The target is LptC, the periplasmic protein of the LPS export ABC transporter, from Rhodospirillales.

Target sequence: MLTTRSIRPGWFGVVVLCLIAATTSGCQTTGTVPPSPAPATVYSGYFIWDSERPHGDAALQCIQLVFTDRETLQDGRLRLTGVSRYITGPDNEINFVDTELIYDPLKHSFELWERNATSDNFVADGRFKGQFKPDALFLNGVWASDSGGESGRLTLRKGADAPCTMAADV

Starting minibinder: MSLKKLLSGFNPEGTREAIRESFSRLGPSQRAKAAFEIIFGNPSEKEIEELARETGRSPEEIREIVRRIKEIAEEVLEEFAER

This is the structural model for those sequences.
């Protein structure tokens, strides 16, 4: 009771915090920014390790990804930054990790890095590489560790409602 | 500054502007987290039932408002990503 600073904020509480923006803070956001081809801002799906994990599972992990910022680099590539949430196994371990994606529109390829994971045992010492076409609805790739020896596959679909089906169910 | 006020007179255009203003004040990491909680989060059934009683709306009307807010948040997020 006294240890809680407020009633636990639910989903609507989060929304209300966003809606109390009565102060005018900036005037740069109302620009007529033209649309540009890019990966979407919301993806969901899963990651699967290529090899057995220490806990014996094939380690399918559900992923939810939000990009919030895009920057066009001097060479024409796009940088997107955001956050991923990984949901792993029956232990219900949830990891948030900062995510940066570089998209090359000439090659239709991307690289994606992860850092600042909330869990110390989250494996982020590698990168994803894959292909993206604007009309494909998918962000699919292969992860490889920088130190070698570990790899996995990423399967993401545009939108927040892609199913994450655990292979053990079949 | 009340959830009751938000839901009793739901205004999509006003909600969009409020989310846009809020996102413009947040740093990139905070904005990502806020967008994540709105888009991927869900109200509990208890939250929905309480707000339905407080506003005089049906639970299904509350769920529709939730869906609309999520759509608006995605659209605002896209505006930021496209600049």

All structures here are computed, and every change in binding is a model's prediction about the interface rather than a measurement.

## Round 1: E21S+E47Y+A81W

Binder E21 hydrogen-bonds to target S25. Binder E47 lies against target G10 and F12 and hydrogen-bonds to the backbone of W11 and F12, while binder A81 grazes target T41 and T68 to R70.

Predicted binding is essentially unchanged, so the starting design remains the parent, the design on which the next replacements are made. W81 spreads over target P39 to T41, D69, R70 and L80, but S21 and Y47 find no steady partners. The binder shifts, and its first helix loses contacts with target F12, V16 and L19. Gains and losses may cancel.

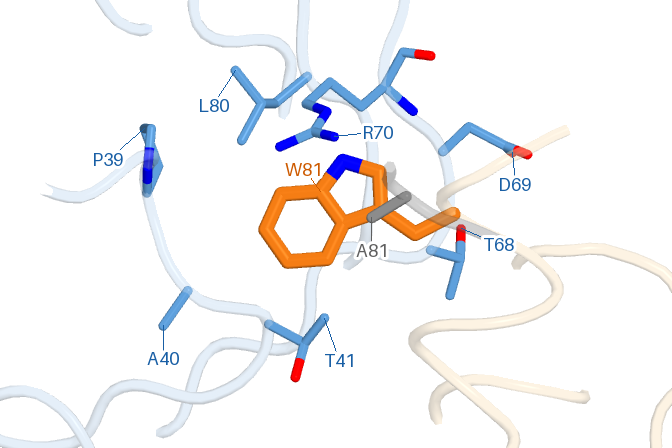
A81W near target P39 to T41 and R70, with the old side chain gray, the new one orange and target residues blue. These views use one predicted model apiece and draw its polar contacts as dashes; the description keeps to bonds found in a majority of the models.

## Round 2: S29R

Binder S29, in the third helix, has no lasting contact with the target.

This replacement is predicted to improve binding greatly, and the variant becomes the parent. R29 forms a salt bridge with target D98. Elsewhere, binder A35 meets target V66 and binder E78 pairs with target R70. The longer side chain probably helps by reaching a surface that serine cannot, though the gain may also come from these other contacts.

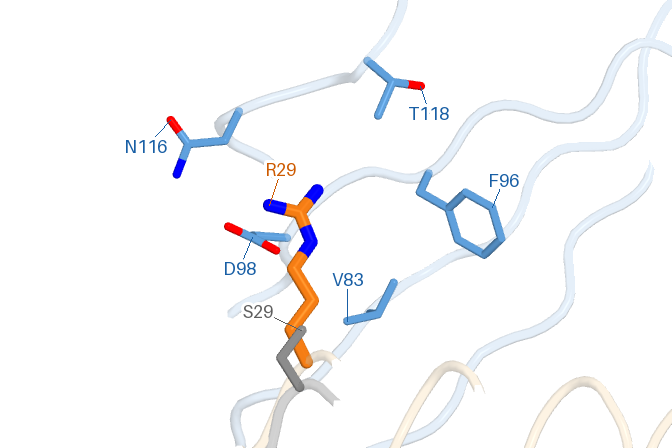
S29R with target V83, F96 and D98.

## Round 3: P28G

Binder P28, also in the third helix, brushes target T68 and D69.

Predicted binding is severely impaired. G28 only grazes target T68, and binder A35 loses target V66, although binder S22 and F36 each gain a contact. These small changes hardly explain the drop. Proline restricts the backbone whereas glycine frees it, so the helix may be less firmly positioned.

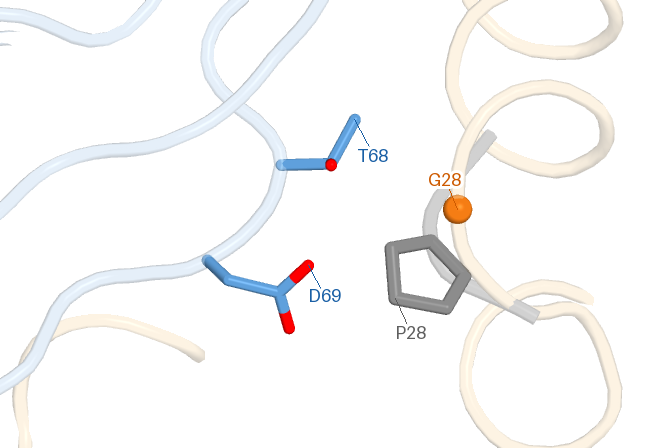
P28G beside target T68 and D69.

## Round 4: I38R

Binder I38, late in the third helix, makes a backbone hydrogen bond to target W11.

The model predicts impaired binding. R38 has no steady contact, the binder repositions, and its L3 and L7 leave target F12. Arginine has the same backbone atoms as isoleucine, so the bond is presumably lost indirectly, because a long, charged side chain sits poorly beside the hydrophobic target helix.

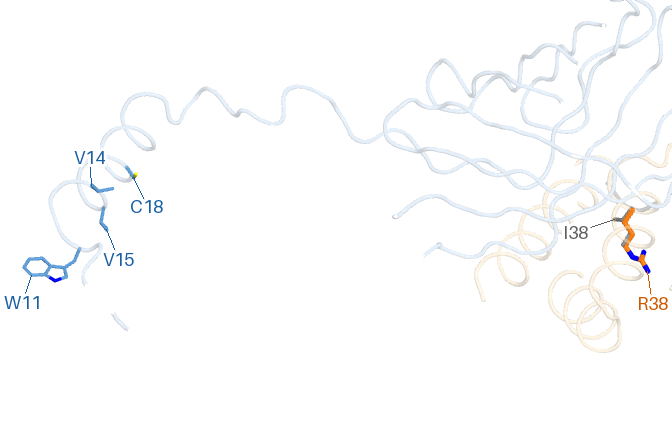
I38R with target W11, V14, V15 and C18.

## Round 5: R29H+E74M+F80L

Binder R29 holds the salt bridge to target D98. In the fifth helix, binder E74 rests on target V42 and binder F80 skims target T68.

Together the replacements are predicted to improve binding, and all three pass into the new parent. H29 only brushes target V83 and D98, so that salt bridge is dispensable here. M74 keeps the V42 contact, and L80 lightly meets target Q28 and T68. Binder S22 and E78 gain hydrogen bonds to the target backbone at C18 and T41, while binder R31 loses its salt bridge to target D69. Methionine plausibly suits a valine neighbor better than glutamate does, but no replacement can be credited alone.

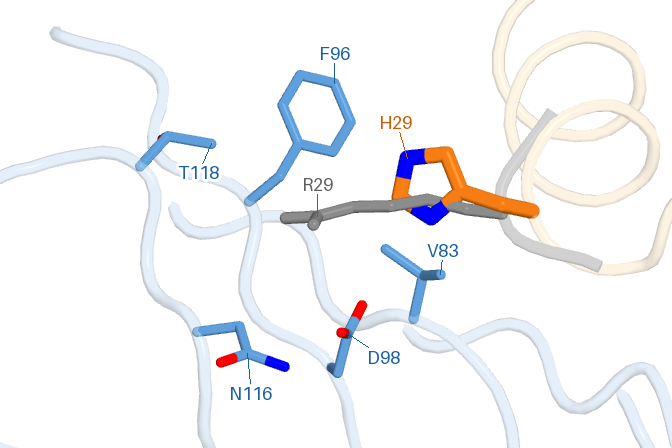
R29H with target V83, F96 and D98.

## Round 6: S22D+F36Y+E82L

Binder S22 hydrogen-bonds to the backbone of target C18, and binder E82 pairs with target R70. Binder F36 nestles among target strand residues Q64, V66, V83, S84, R85 and F96.

A large loss of binding is predicted. Y36 adds hydrogen bonds to the target backbone at Q64, V83 and R85, but D22 loses its contact and L82 touches R70 without pairing charges. The binder moves, pulling its L3 and L7 off target F12. The new hydrogen bonds apparently cannot pay for these losses.

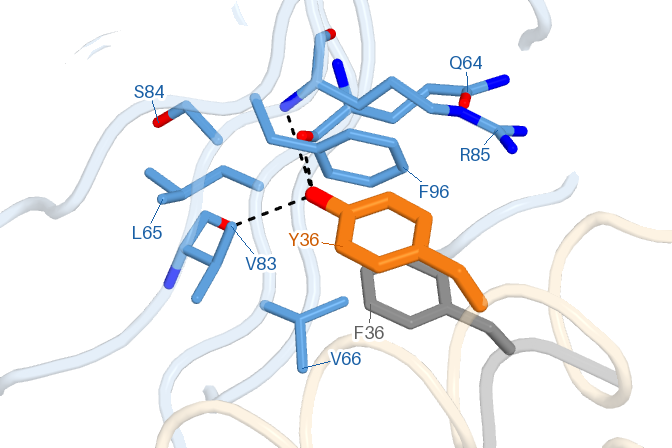
F36Y among target Q64, V66, V83, R85 and F96.

## Round 7: L3V

Binder L3, in the first helix, leans on target F12 and V16.

The prediction scarcely moves, and the parent is retained. V3 reaches both residues, although binder A35 loses target V66. A smaller hydrophobic side chain seems sufficient here.

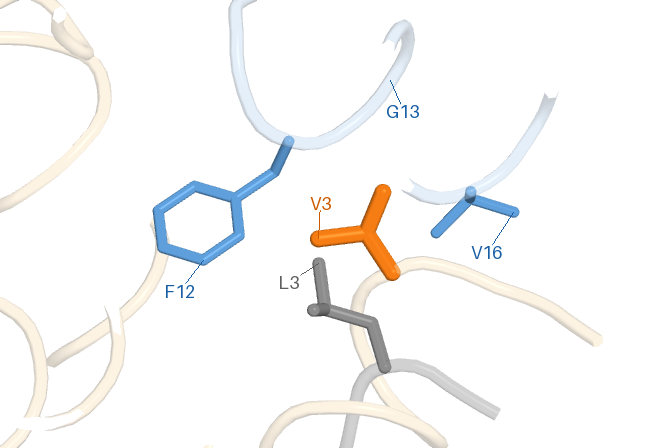
L3V beside target F12 and V16.

## Round 8: P28E

Binder P28 sits at the edge of target T68 and D69.

Glutamate here is predicted to impair binding. E28 puts a negative charge near target D69, and binder A35 again loses target V66. Repulsion may contribute, but uncharged glycine does poorly too, which suggests that the shared problem is the loss of proline's rigid ring.

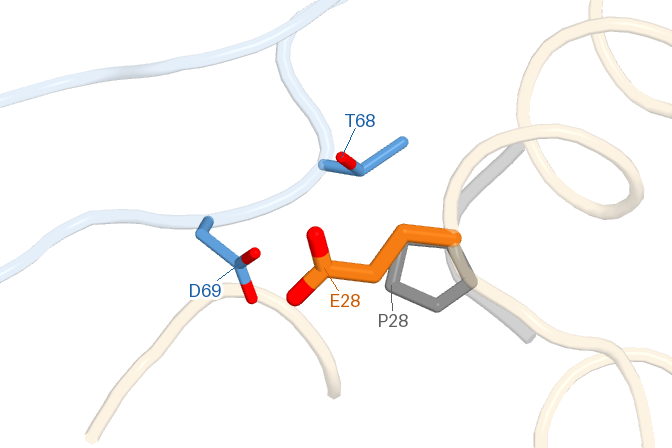
P28E beside target T68 and D69.

## Round 9: F40H+G41W+E47K

Binder F40 contacts target V42, S44, Q64 and A160. Binder G41 makes a backbone hydrogen bond to target W11, and binder E47 bonds to the backbone of target W11 and F12.

The combination impairs predicted binding. H40 hydrogen-bonds to target Q64 and R85, but W41 and K47 have no steady partners, and the binder settles with its L3 and L7 away from target F12. Lysine cannot accept hydrogen bonds as glutamate does, and tryptophan may crowd the loop. Either could loosen the hold on the target helix.

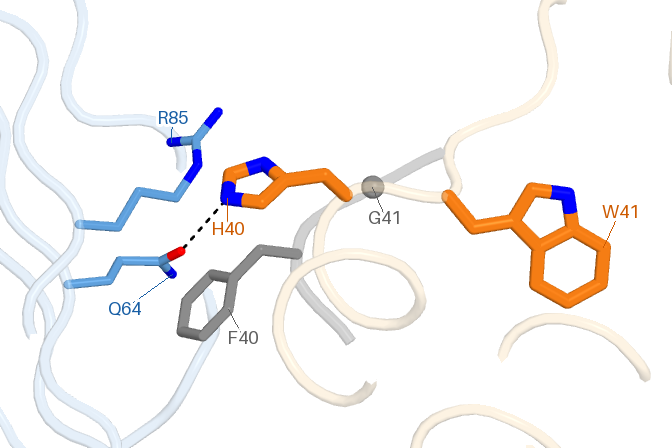
F40H and G41W near target Q64 and R85, with the old binder laid onto the new pose.

## Round 10: F36H+M74I+A81K

Binder F36 fills its site on the target strands, and binder M74 touches target V42. Binder A81 lies against target D69 and shares a backbone hydrogen bond with target R70.

Binding is predicted to suffer. H36 keeps most of the old neighbors and bonds to the backbone of target V83, I74 still meets V42, and K81 bonds to the backbone of target P39. However, binder E78 loses its links to target T41 and R70. Lysine may disturb that polar cluster, or histidine may be too small and polar for the phenylalanine site.

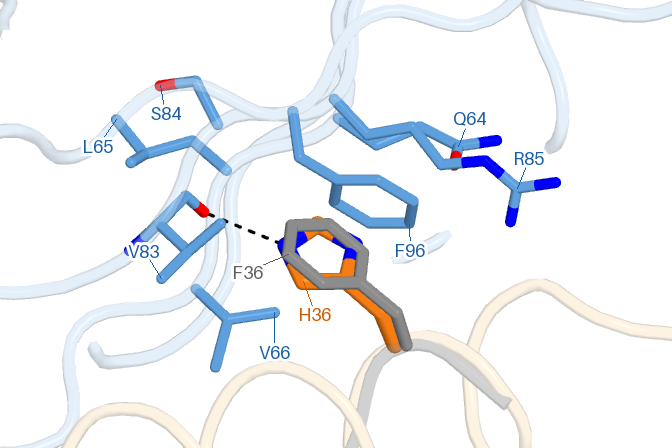
F36H among target Q64, V66, V83, R85 and F96.

## Round 11: R25G+I38W+F40L

Binder R25 hydrogen-bonds to the backbone of target T24. Binder I38 touches target C18 and bonds to W11, while binder F40 spans target V42, S44, Q64 and A160.

These replacements are predicted to impair binding sharply. G25 and W38 make no lasting contacts, and L40 keeps only Q64 and A160. The binder is displaced, its first helix again leaving target F12 and V16. As with arginine, position 38 may lack room for a side chain larger than isoleucine, though the other replacements also remove contacts.

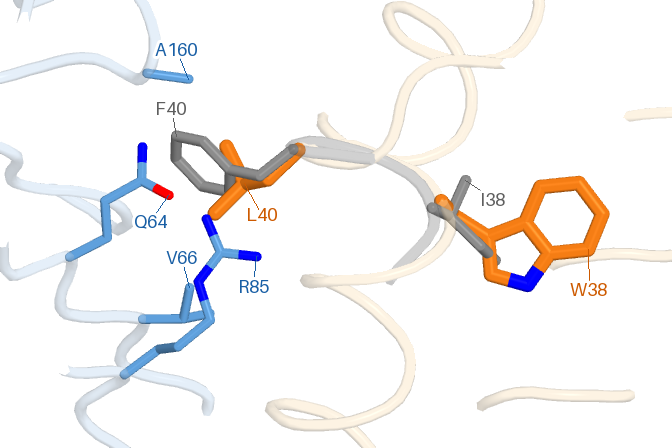
F40L and I38W with target Q64, V66, R85 and A160, the old binder laid onto the new pose.

## Round 12: R31L+N42F+E47K

Binder R31 and N42 make only glancing contact with target T68 and W11, respectively. Binder E47 hydrogen-bonds to the backbone of target W11 and F12.

Relative to the parent, predicted binding is impaired. L31 settles against T68, but F42 and K47 engage nothing steadily, and the binder's first helix slips off target F12 and V16. Each variant lacking E47 shows a similar shift, suggesting that it helps place the target helix, although it is never replaced alone.

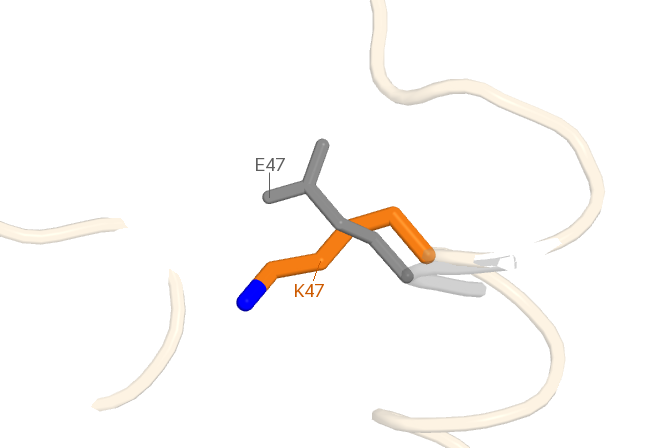
E47K, with the old binder laid onto the new pose and no target residue close enough to draw.

## Round 13: I19Y+F36K+L77Q

Binder I19 grazes target L19. Binder F36 and L77 both contact target V66, with F36 also reaching V83 and F96.

The prediction is for greatly impaired binding. The model cannot place this binder reliably, so new contacts cannot be described. Putting charged and polar groups against a largely hydrophobic patch is a plausible cause.

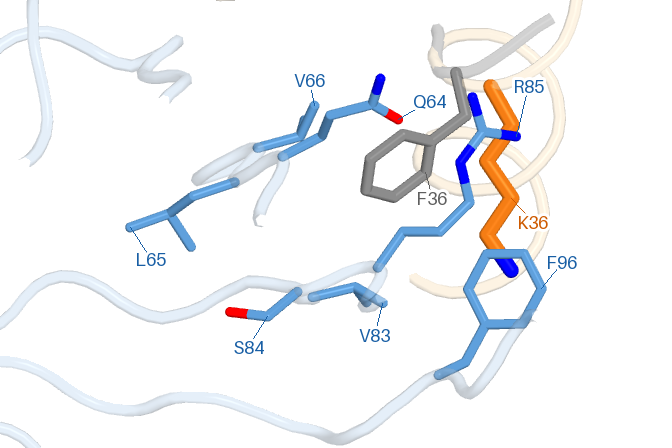
F36K near target V66, V83 and F96, with the variant laid onto the parent's pose.

## Round 14: L3F

The parent's L3 contacts target F12 and V16.

Phenylalanine leaves predicted binding about level and is not carried forward. F3 keeps both contacts and adds target G13. Since valine, leucine and phenylalanine fare alike, this position appears tolerant of hydrophobic side chains of different sizes.

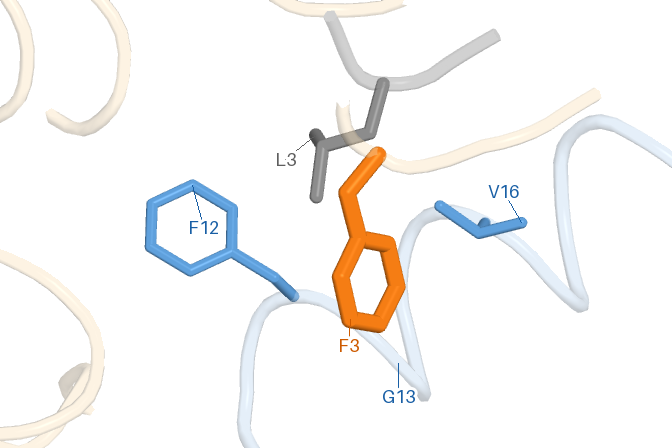
L3F with target F12, G13 and V16.

## Round 15: S24P+F40I+V66F

Binder S24 skims target Q28, and binder F40 covers target V42, S44, Q64 and A160. The binder's own V66 lies against target W11 and F12.

Predicted binding falls steeply, and no dependable arrangement of the complex emerges. Proline could disrupt the binder's second helix, isoleucine could underfill the F40 site, and phenylalanine could crowd the target's aromatic pair. This round cannot separate those possibilities.

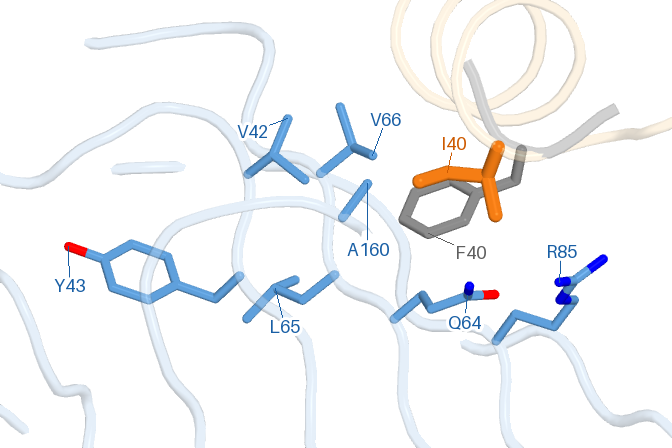
F40I near target V42, Q64, R85 and A160.

## Round 16: L3K+F36Y+N42Y

Binder L3 rests on target F12 and V16, binder F36 occupies the site around target V66 and F96, and binder N42 brushes target W11.

The set is predicted to impair binding heavily, leaving the binder's position too uncertain to read contacts. Lysine brings charge to a hydrophobic surface, and the hydroxyl of Y36 may be hard to accommodate. Both variants containing F36Y fare poorly, but each carries other replacements.

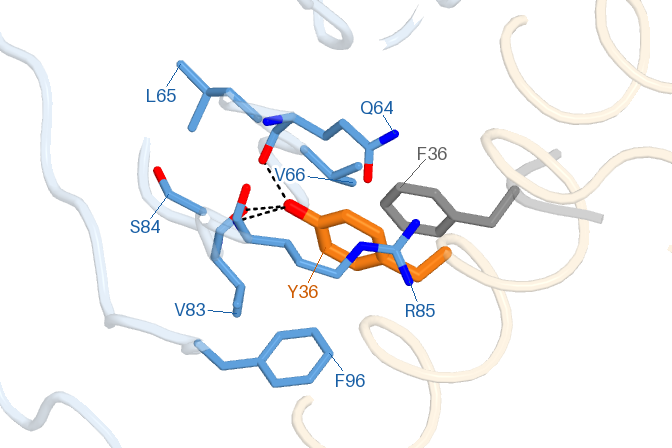
F36Y with target Q64, V66, V83, R85 and F96.

## Round 17: A18L+R31K+E37Y

Binder A18 sits against target L19. Binder R31 lightly touches target T68, and binder E37 grazes target R8, W11 and V14.

Here the model predicts a large impairment. K31 lies against T68, and Y37 meets W11 and V14 with a backbone hydrogen bond to W11, while L18 only skims L19. Leucine may be too bulky where alanine fits closely, but the contacts do not explain so large a loss.

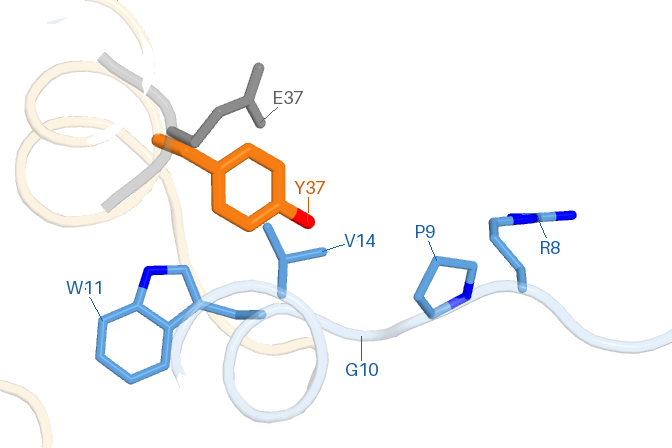
E37Y near target R8, W11 and V14.

## The final design

The best design is the round 5 variant, which carries S29H+E74M+F80L relative to the start. Its predicted binding is greatly improved, and its interface is modelled with confidence.

Final sequence: MSLKKLLSGFNPEGTREAIRESFSRLGPHQRAKAAFEIIFGNPSEKEIEELARETGRSPEEIREIVRRIKEIAMEVLEELAER

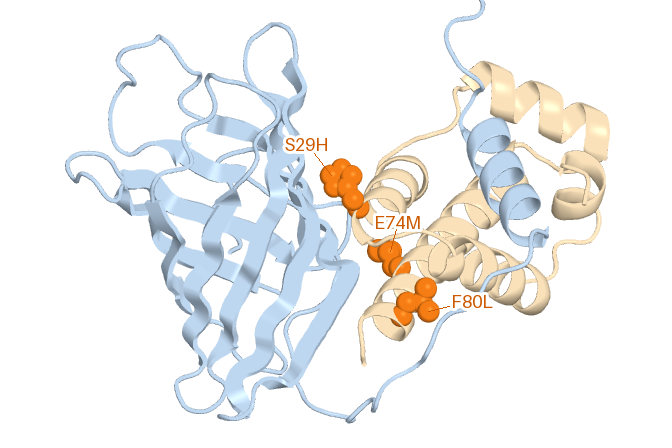
The whole complex, with the target pale blue, the binder pale orange and side chains that differ from the start as orange spheres.

## What this target wants

The predictions favor a binder that holds two surfaces together. On the target helix, W11, F12, V16 and L19 take mostly hydrophobic partners, including binder L3, L6, L7, A18, P43 and V66. Position 3 accepts valine or phenylalanine as well as leucine. Binder I38, G41 and E47 supply hydrogen bonds here, and variants with bulkier residues at 38 or 41, or lysine at 47, lose this arrangement.

On the target strands, the predictions favor phenylalanine at binder positions 36 and 40, with hydrophobic M74 and L77 against target V42 and V66. Every variant replacing either phenylalanine does worse, although always alongside other replacements. Around the edge, the favored design keeps proline at 28, has a side chain at 29 long enough to approach target D98, and uses binder E78 and E82 to pair with target R70.

The changes to avoid are removing P28, putting charge against the hydrophobic patches, and adding local contacts at the cost of the hold on target W11 and F12.